The target is a bacterial peptidase A2 domain-containing protein.

Target sequence: MNFPYAKVTDISRFPNYKRTLPWIRFGIFNPLSPKKIIYPLGLVDSGSDITFVTHEIGEQLGYDIASVEKGEVIGVGGGNIDVYFHKVGIIVENIKNNKDLYKFVDLIGFTYKDFPLSMPQQTAILGTMGFFNHLNVCFKFPAQITIAQ

Starting binder sequence: MTDEEKRELAELIREAAKKHGLDSSKSRFPIIEDEDDDDDLNSITFDPKRRNLIVQIGDYKYILDKNGRWRVAGWLEVDQ

Structure prediction before any mutation:
Amino acid sequence: MNFPYAKVTDISRFPNYKRTLPWIRFGIFNPLSPKKIIYPLGLVDSGSDITFVTHEIGEQLGYDIASVEKGEVIGVGGGNIDVYFHKVGIIVENIKNNKDLYKFVDLIGFTYKDFPLSMPQQTAILGTMGFFNHLNVCFKFPAQITIAQ
Amino acid sequence: MTDEEKRELAELIREAAKKHGLDSSKSRFPIIEDEDDDDDLNSITFDPKRRNLIVQIGDYKYILDKNGRWRVAGWLEVDQ
Repeated sequence: MNFPYAKVTDISRFPNYKRTLPWIRFGIFNPLSPKKIIYPLGLVDSGSDITFVTHEIGEQLGYDIASVEKGEVIGVGGGNIDVYFHKVGIIVENIKNNKDLYKFVDLIGFTYKDFPLSMPQQTAILGTMGFFNHLNVCFKFPAQITIAQ
Repeated sequence: MTDEEKRELAELIREAAKKHGLDSSKSRFPIIEDEDDDDDLNSITFDPKRRNLIVQIGDYKYILDKNGRWRVAGWLEVDQ
């Protein structure tokens, strides 16, 4: 299954910057309420030990984020983030062509606060636990990311 | 989208953010270039509960939060 690298133009100020980033759209759901699926963009990050997403996603999926013991504190971009691990469903699919689908449940972190300004602008980080431990990933920069089970 | 269209879009977003008391200058607005997608601006809306400015362009949703952070949420939520 192939995903293009995200071609991003930063336009808040001139001159515009262009970036080629390993951001993929993936599905996330609560196994207790599987009819609601959210499709955020995630950074495919082989340098992260965990997979985690913003608290807004966890709230939209009906999780009580802090109902569990606080998990790993992530020092990304010079800030610490409290993370709370829950059982969460992940879907890797082509949204425009759903013939190929990889689906699994794992421990996925939700943040308690907004990501700090120093973090990348995606709403999810796809790391070793909750992504690479289920999937084989090949980075074919600058064109595509190949994902297989 | 042309560079001129991106400049016009940036001005529309800045004006909308200012209208709702948000600072759009703290982080860069990260527009996704997708040749297979419609690049037309669909909407700029404000969520008063979260104090988020929400910008929809084609299949992509962009969120400016109350702390001035731009995020790319992608295509939101489908009920099965």

All structures and binding effects described here came from computed models of the complex, not from measurements.

## Variant 1: binder position 27

With histidine in place of Ser27, predicted binding was on par with the starting design, which remained the working design. The loop serine had only grazed target Ser12 and Gln121, and histidine merely brushed target Leu117.

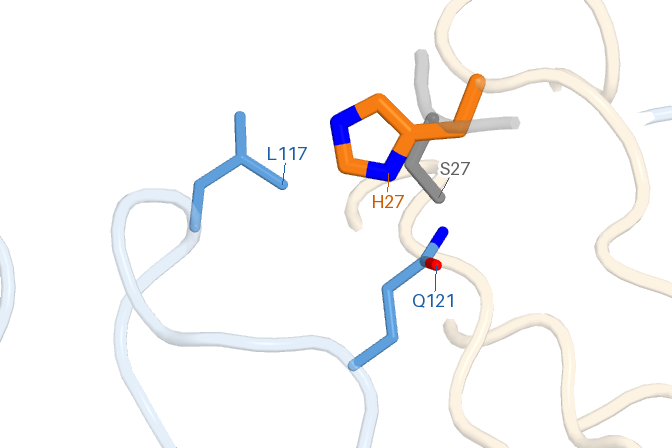
Histidine in place of Ser27 near target Leu117 and Gln121, with the old side chain gray, the new one orange and target residues blue. In every panel, a dashed line is a polar contact in that particular model; the text counts only contacts that most of the models share.

## Variant 2: binder positions 32 and 73

Grafting on aspartate in place of Ile32 and arginine in place of Ala73 greatly loosened the predicted grip. Ile32, in the first strand, had packed on target Trp23, while Ala73 lay loosely by target Tyr39 and Leu41. No reliable binding mode emerged. Charges may suit these nonpolar surroundings poorly, though neither mutation was tested alone.

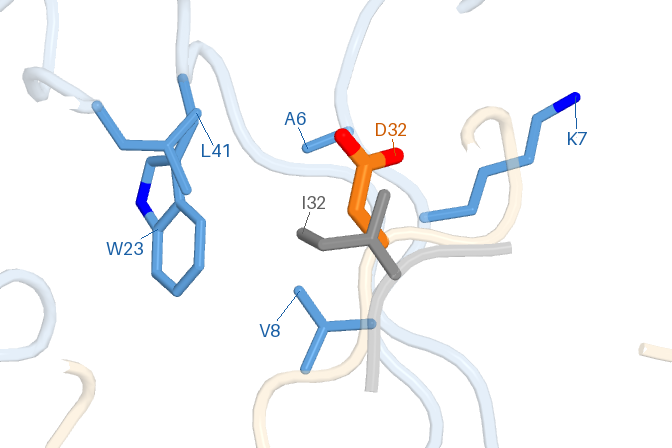
Aspartate in place of Ile32, with target Val8, Trp23 and Leu41.

## Variant 3: binder position 79

For the binder carrying glutamate in place of Asp79, predicted association matched the working design. Both acids barely reached target Lys35, so the extra length added no firm contact.

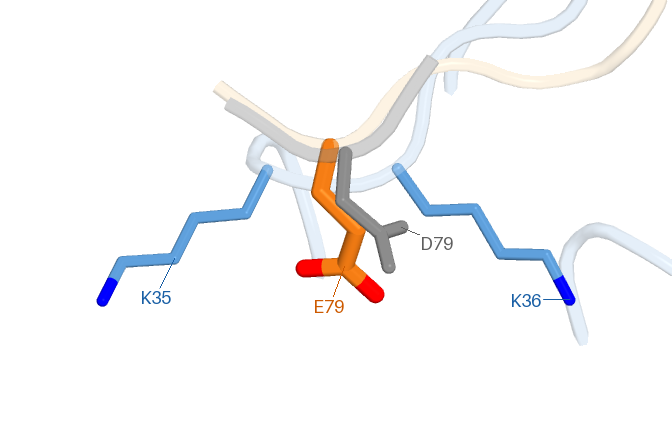
Glutamate in place of Asp79, with target Lys35 and Lys36.

## Variant 4: binder positions 33 and 67

With aspartate in place of both Glu33 and Asn67, modelled binding was essentially unaltered. Asp33 stopped packing on target Thr9 but still hydrogen-bonded to it and paired with the backbone of target Lys7. Position 67 lost only faint contacts.

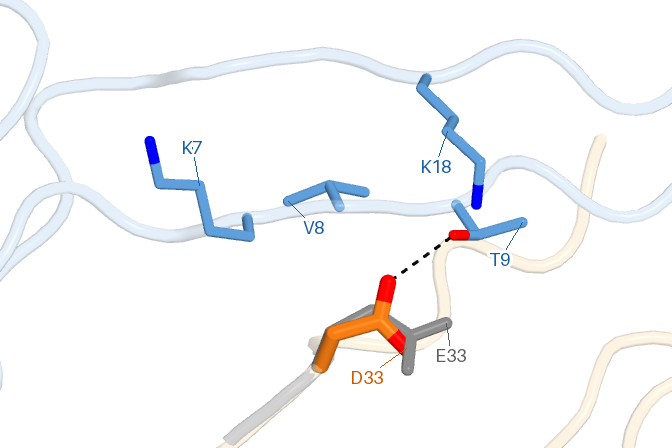
Aspartate in place of Glu33, with target Lys7, Thr9 and Lys18.

## Variant 5: binder positions 50 and 77

Tyrosine in place of Arg50, with aspartate in place of Glu77, made little predicted difference. Tyrosine traded a salt bridge to target Glu59 for a hydrogen bond and broader packing, while Asp77 lost the packing on target Lys36. Gains and losses may have cancelled.

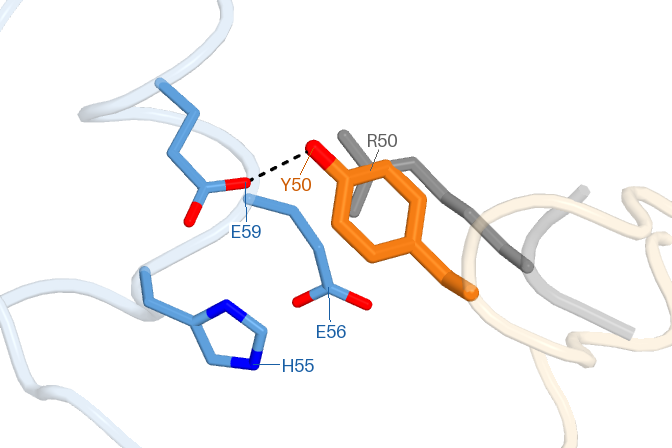
Tyrosine in place of Arg50, with target His55, Glu56 and Glu59.

## Variant 6: binder positions 7 and 80

With lysine in place of Arg7 and leucine in place of Gln80, the binder was predicted to hold about as tightly as before. Lys7 lost the packing on target Phe14. Leu80 kept both the backbone pairing with target Lys35 and the packing on target Ile37, neither of which requires a polar side chain.

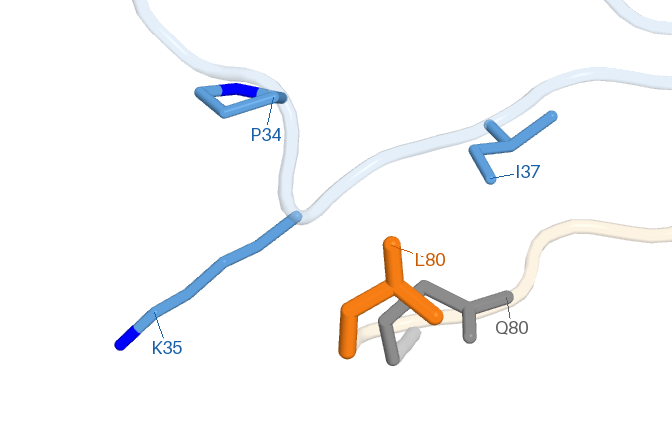
Leucine in place of Gln80, with target Lys35 and Ile37.

## Variant 7: binder positions 78 and 80

Introducing leucine in place of both Val78 and Gln80 left the predicted grip about the same. The binder's tail lost its backbone bonds to target Ile37 and Lys35 and its packing on target Tyr39 and Ile37, suggesting that this attachment contributed little.

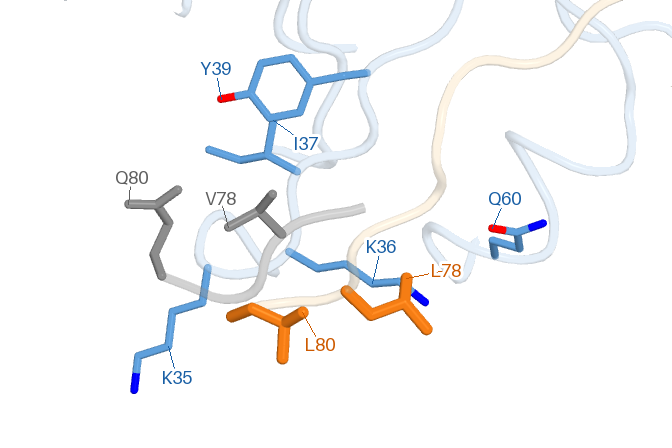
Leucine in place of Val78 and Gln80, with target Lys35, Ile37, Tyr39 and Gln60.

## Variant 8: binder positions 10 and 76

For the binder carrying leucine in place of Ala10 and histidine in place of Leu76, predicted association was strongly favored, and it became the working design. In the first helix, alanine had scarcely reached target Ile11, whereas the larger leucine packed on it and on target Phe14. His76 packed on target Tyr39, where Leu76 had only skimmed target Ile38. Either added nonpolar contact or ring packing could account for the gain. Binder Glu77 also now lay against target Ile57 and Gln60.

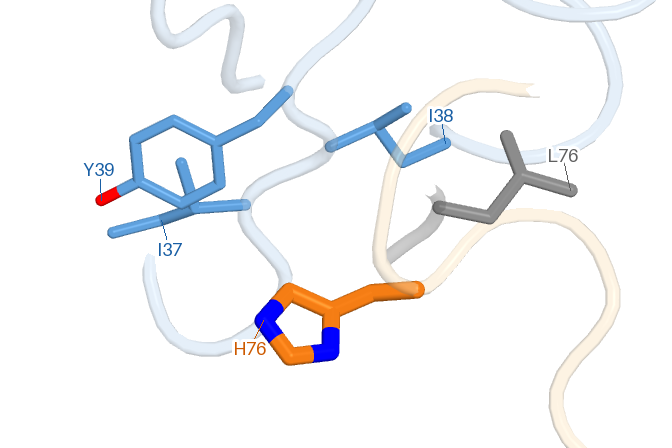
Histidine in place of Leu76, with target Ile37, Ile38 and Tyr39.

## Variant 9: binder position 77

With aspartate in place of Glu77, predicted binding was sharply reduced, and the mutation was dropped. Glutamate had packed on target Ile57 and Gln60 and hydrogen-bonded to the latter. Aspartate barely met target Ile38, and the binder shifted. It was probably too short for these contacts, which had not yet formed when variant 5 tolerated it.

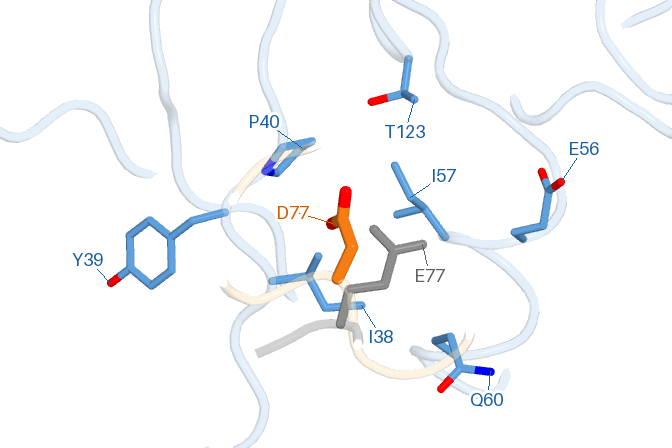
Aspartate in place of Glu77, with target Ile38, Ile57 and Gln60.

## Variant 10: binder positions 6 and 77

Isoleucine in place of Lys6, with methionine in place of Glu77, severely impaired modelled binding. Ile6 still packed on target Ile11. Methionine, long but a poor hydrogen-bonder, left target Gln60 for target Tyr39, and the binder moved. Position 77 was the likelier cause, though it was not isolated here.

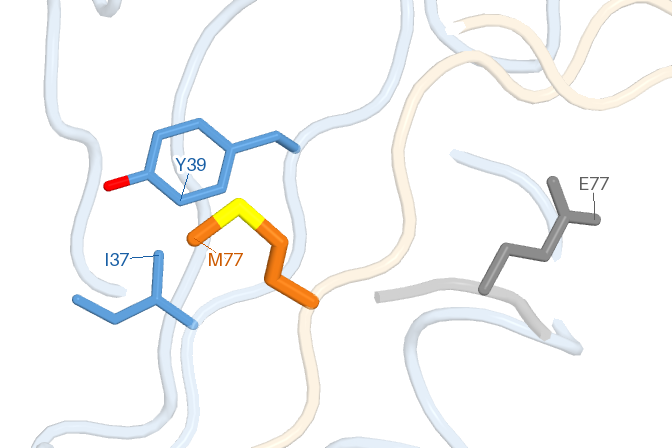
Methionine in place of Glu77, with target Ile37 and Tyr39 and the old binder laid onto the new pose.

## Variant 11: binder position 77

With proline in place of Glu77, the binder was predicted to be much looser than the working design. Proline made no lasting target contact, and the hydrogen bond from binder Asn67 to target Asp114 also disappeared. Losing glutamate's polar reach seemed to unsettle the wider interface.

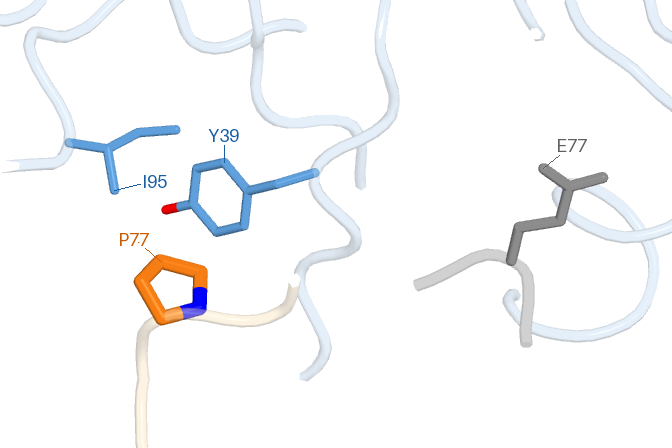
Proline in place of Glu77, with target Tyr39 and Ile95 and the old binder laid onto the new pose.

## Variant 12: binder position 60

Grafting on asparagine in place of Tyr60 greatly weakened the predicted grip. Both residues only grazed target Arg25, so direct contacts did not explain the result. The binder shifted and its Glu77 stopped packing on target Gln60, so the tyrosine, in the fourth strand, may have supported the binder's own shape.

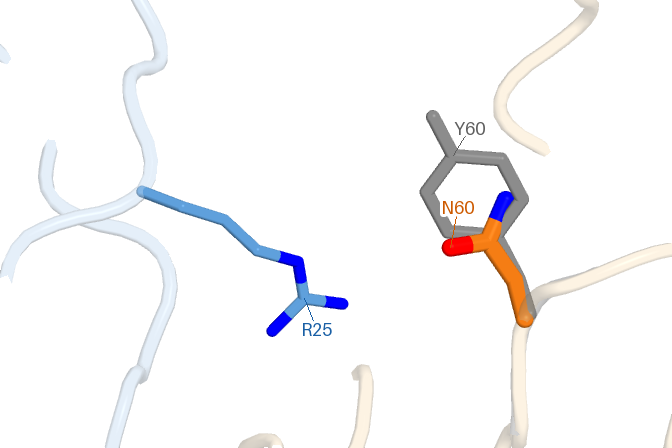
Asparagine in place of Tyr60, with target Arg25.

## Variant 13: binder positions 3 and 77

For the binder carrying glutamate in place of Asp3 and isoleucine in place of Glu77, predicted association was strongly disfavored. Position 3 exchanged packing on target Phe14 for a hydrogen bond to target Asn16. Isoleucine settled on target Tyr39 and could not hydrogen-bond to target Gln60, echoing the other losses at position 77, although Glu3 may have contributed.

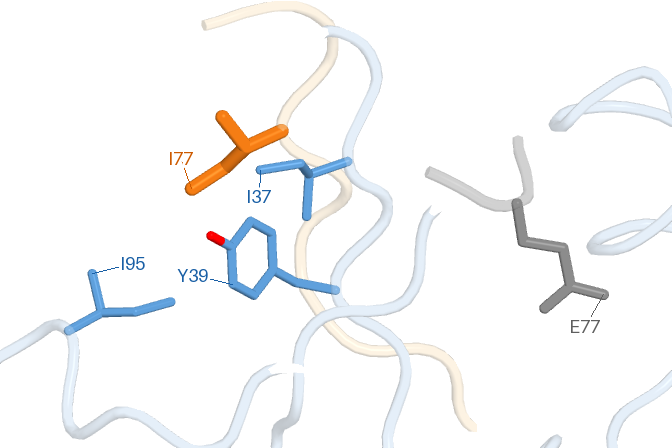
Isoleucine in place of Glu77, with target Ile37, Tyr39 and Ile95 and the old binder laid onto the new pose.

## Variant 14: binder positions 33 and 60

With serine in place of Glu33 and aspartate in place of Tyr60, predicted binding fell steeply, and no dependable complex was modelled. Glu33 had hydrogen-bonded to target Thr9 and formed a salt bridge with target Lys18, which serine cannot do. However, replacing Tyr60 had already been costly alone, so the serine's share was unclear.

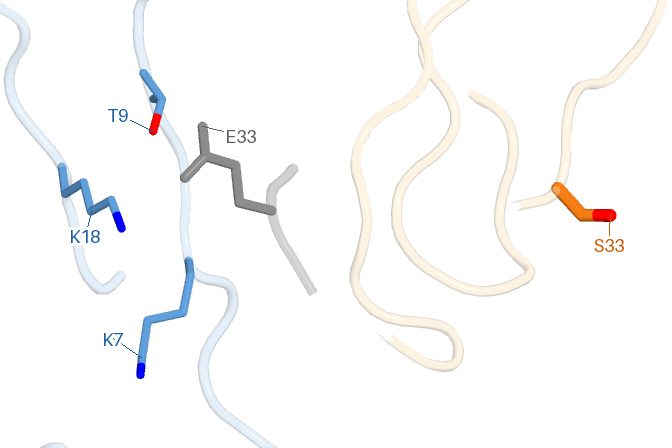
Serine in place of Glu33, with target Lys7, Thr9 and Lys18 and the variant laid onto the earlier design's pose.

## Variant 15: binder position 65

Asparagine in place of Asp65 improved predicted binding and joined the working design. The aspartate, in the fourth strand, had sat close to two like charges, target Glu56 and Asp114. Asparagine hydrogen-bonded to both. A neutral amide of similar size apparently turned repulsion into attraction.

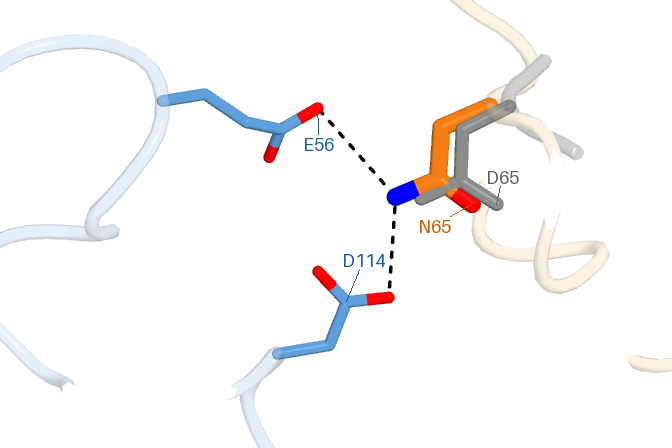
Asparagine in place of Asp65, with target Glu56 and Asp114.

## Variant 16: binder positions 6 and 30

With arginine in place of Lys6 and isoleucine in place of Pro30, the binder was predicted to be tighter, and both mutations were kept. Arginine retained the packing on target Ile11 and swapped target Asn16 for Pro15, packing on it and hydrogen-bonding to its backbone. Pro30 had made only glancing contacts, whereas isoleucine, well suited to a strand, packed on target Val8, Asp10 and Pro120. Either mutation could have supplied the gain.

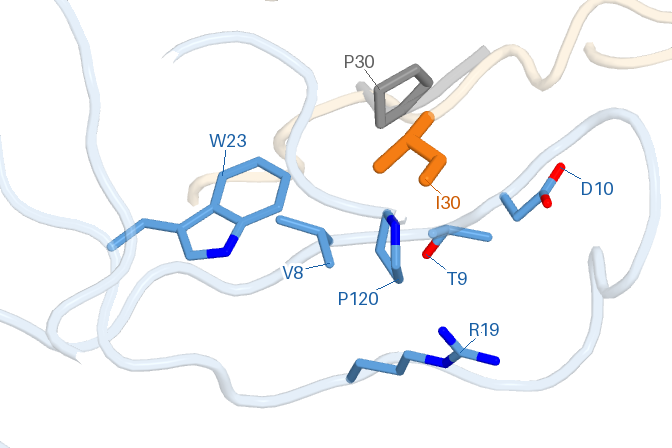
Isoleucine in place of Pro30, with target Val8, Asp10 and Pro120.

## Variant 17: binder positions 28 and 71

Introducing glutamine in place of Arg28 and asparagine in place of Arg71 greatly loosened the predicted grip, and neither was kept. Gln28 escaped the like charges of target Arg13 and Arg19 but lost the salt bridge to target Asp10. Asn71 reduced a salt bridge with target Glu56 to a hydrogen bond and no longer packed on target Thr54 or Gln122. At least one arginine evidently mattered, probably for its charge and reach.

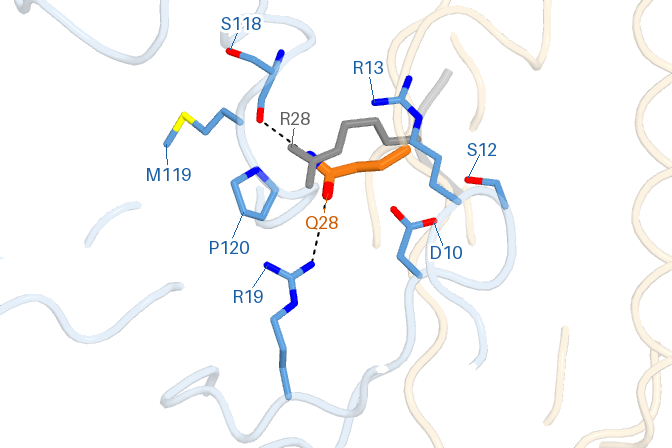
Glutamine in place of Arg28, with target Asp10, Arg13, Arg19 and Ser118.

## What the target wants from a binder

The best design was variant 16, predicted to bind far better than the start. It carried Arg6, Leu10, Ile30, Asn65 and His76.

Final binder sequence: MTDEERRELLELIREAAKKHGLDSSKSRFIIIEDEDDDDDLNSITFDPKRRNLIVQIGDYKYILNKNGRWRVAGWHEVDQ

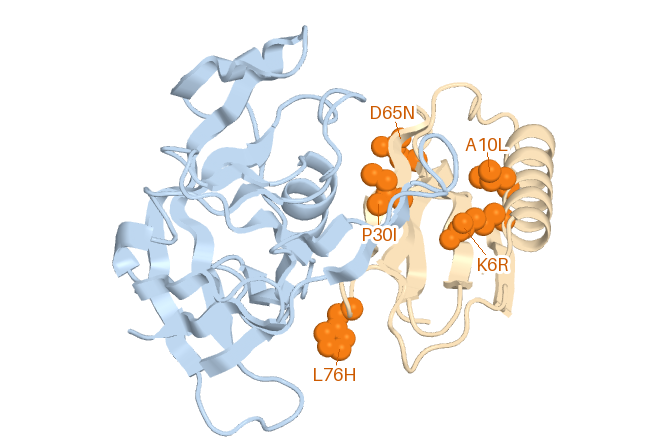
The final complex, with the target pale blue, the binder pale orange and side chains that differ from the start as orange spheres.

The predictions favored a binder strand, through Phe29, Ile31 and Glu33, paired with the target backbone from Lys7 to Ile11. They also favored sizeable nonpolar side chains nearby: binder Leu9, Leu10, Phe29 and Ile31 on target Ile11, and binder Ile30 on target Val8 and Pro120. Binder Arg6 added a backbone hydrogen bond to target Pro15.

The target's acids were best met by neutral donors or positive charges: binder Asn65 between Glu56 and Asp114, binder Arg71 at Glu56, and binder Arg28 at Asp10. Binder Trp75 and His76 offered rings to target Tyr39, and binder position 77 favored glutamate, long and polar enough to bond with target Gln60.

The predictions argued against an acid at binder position 65, against shorter or nonpolar replacements for Glu77 once it engaged the target, and against small polar residues in place of Tyr60. Charging positions 32 and 73 together, or removing both Arg28 and Arg71, also fared badly. Mutations at binder positions 27 and 78 to 80 made little predicted difference in the starting design.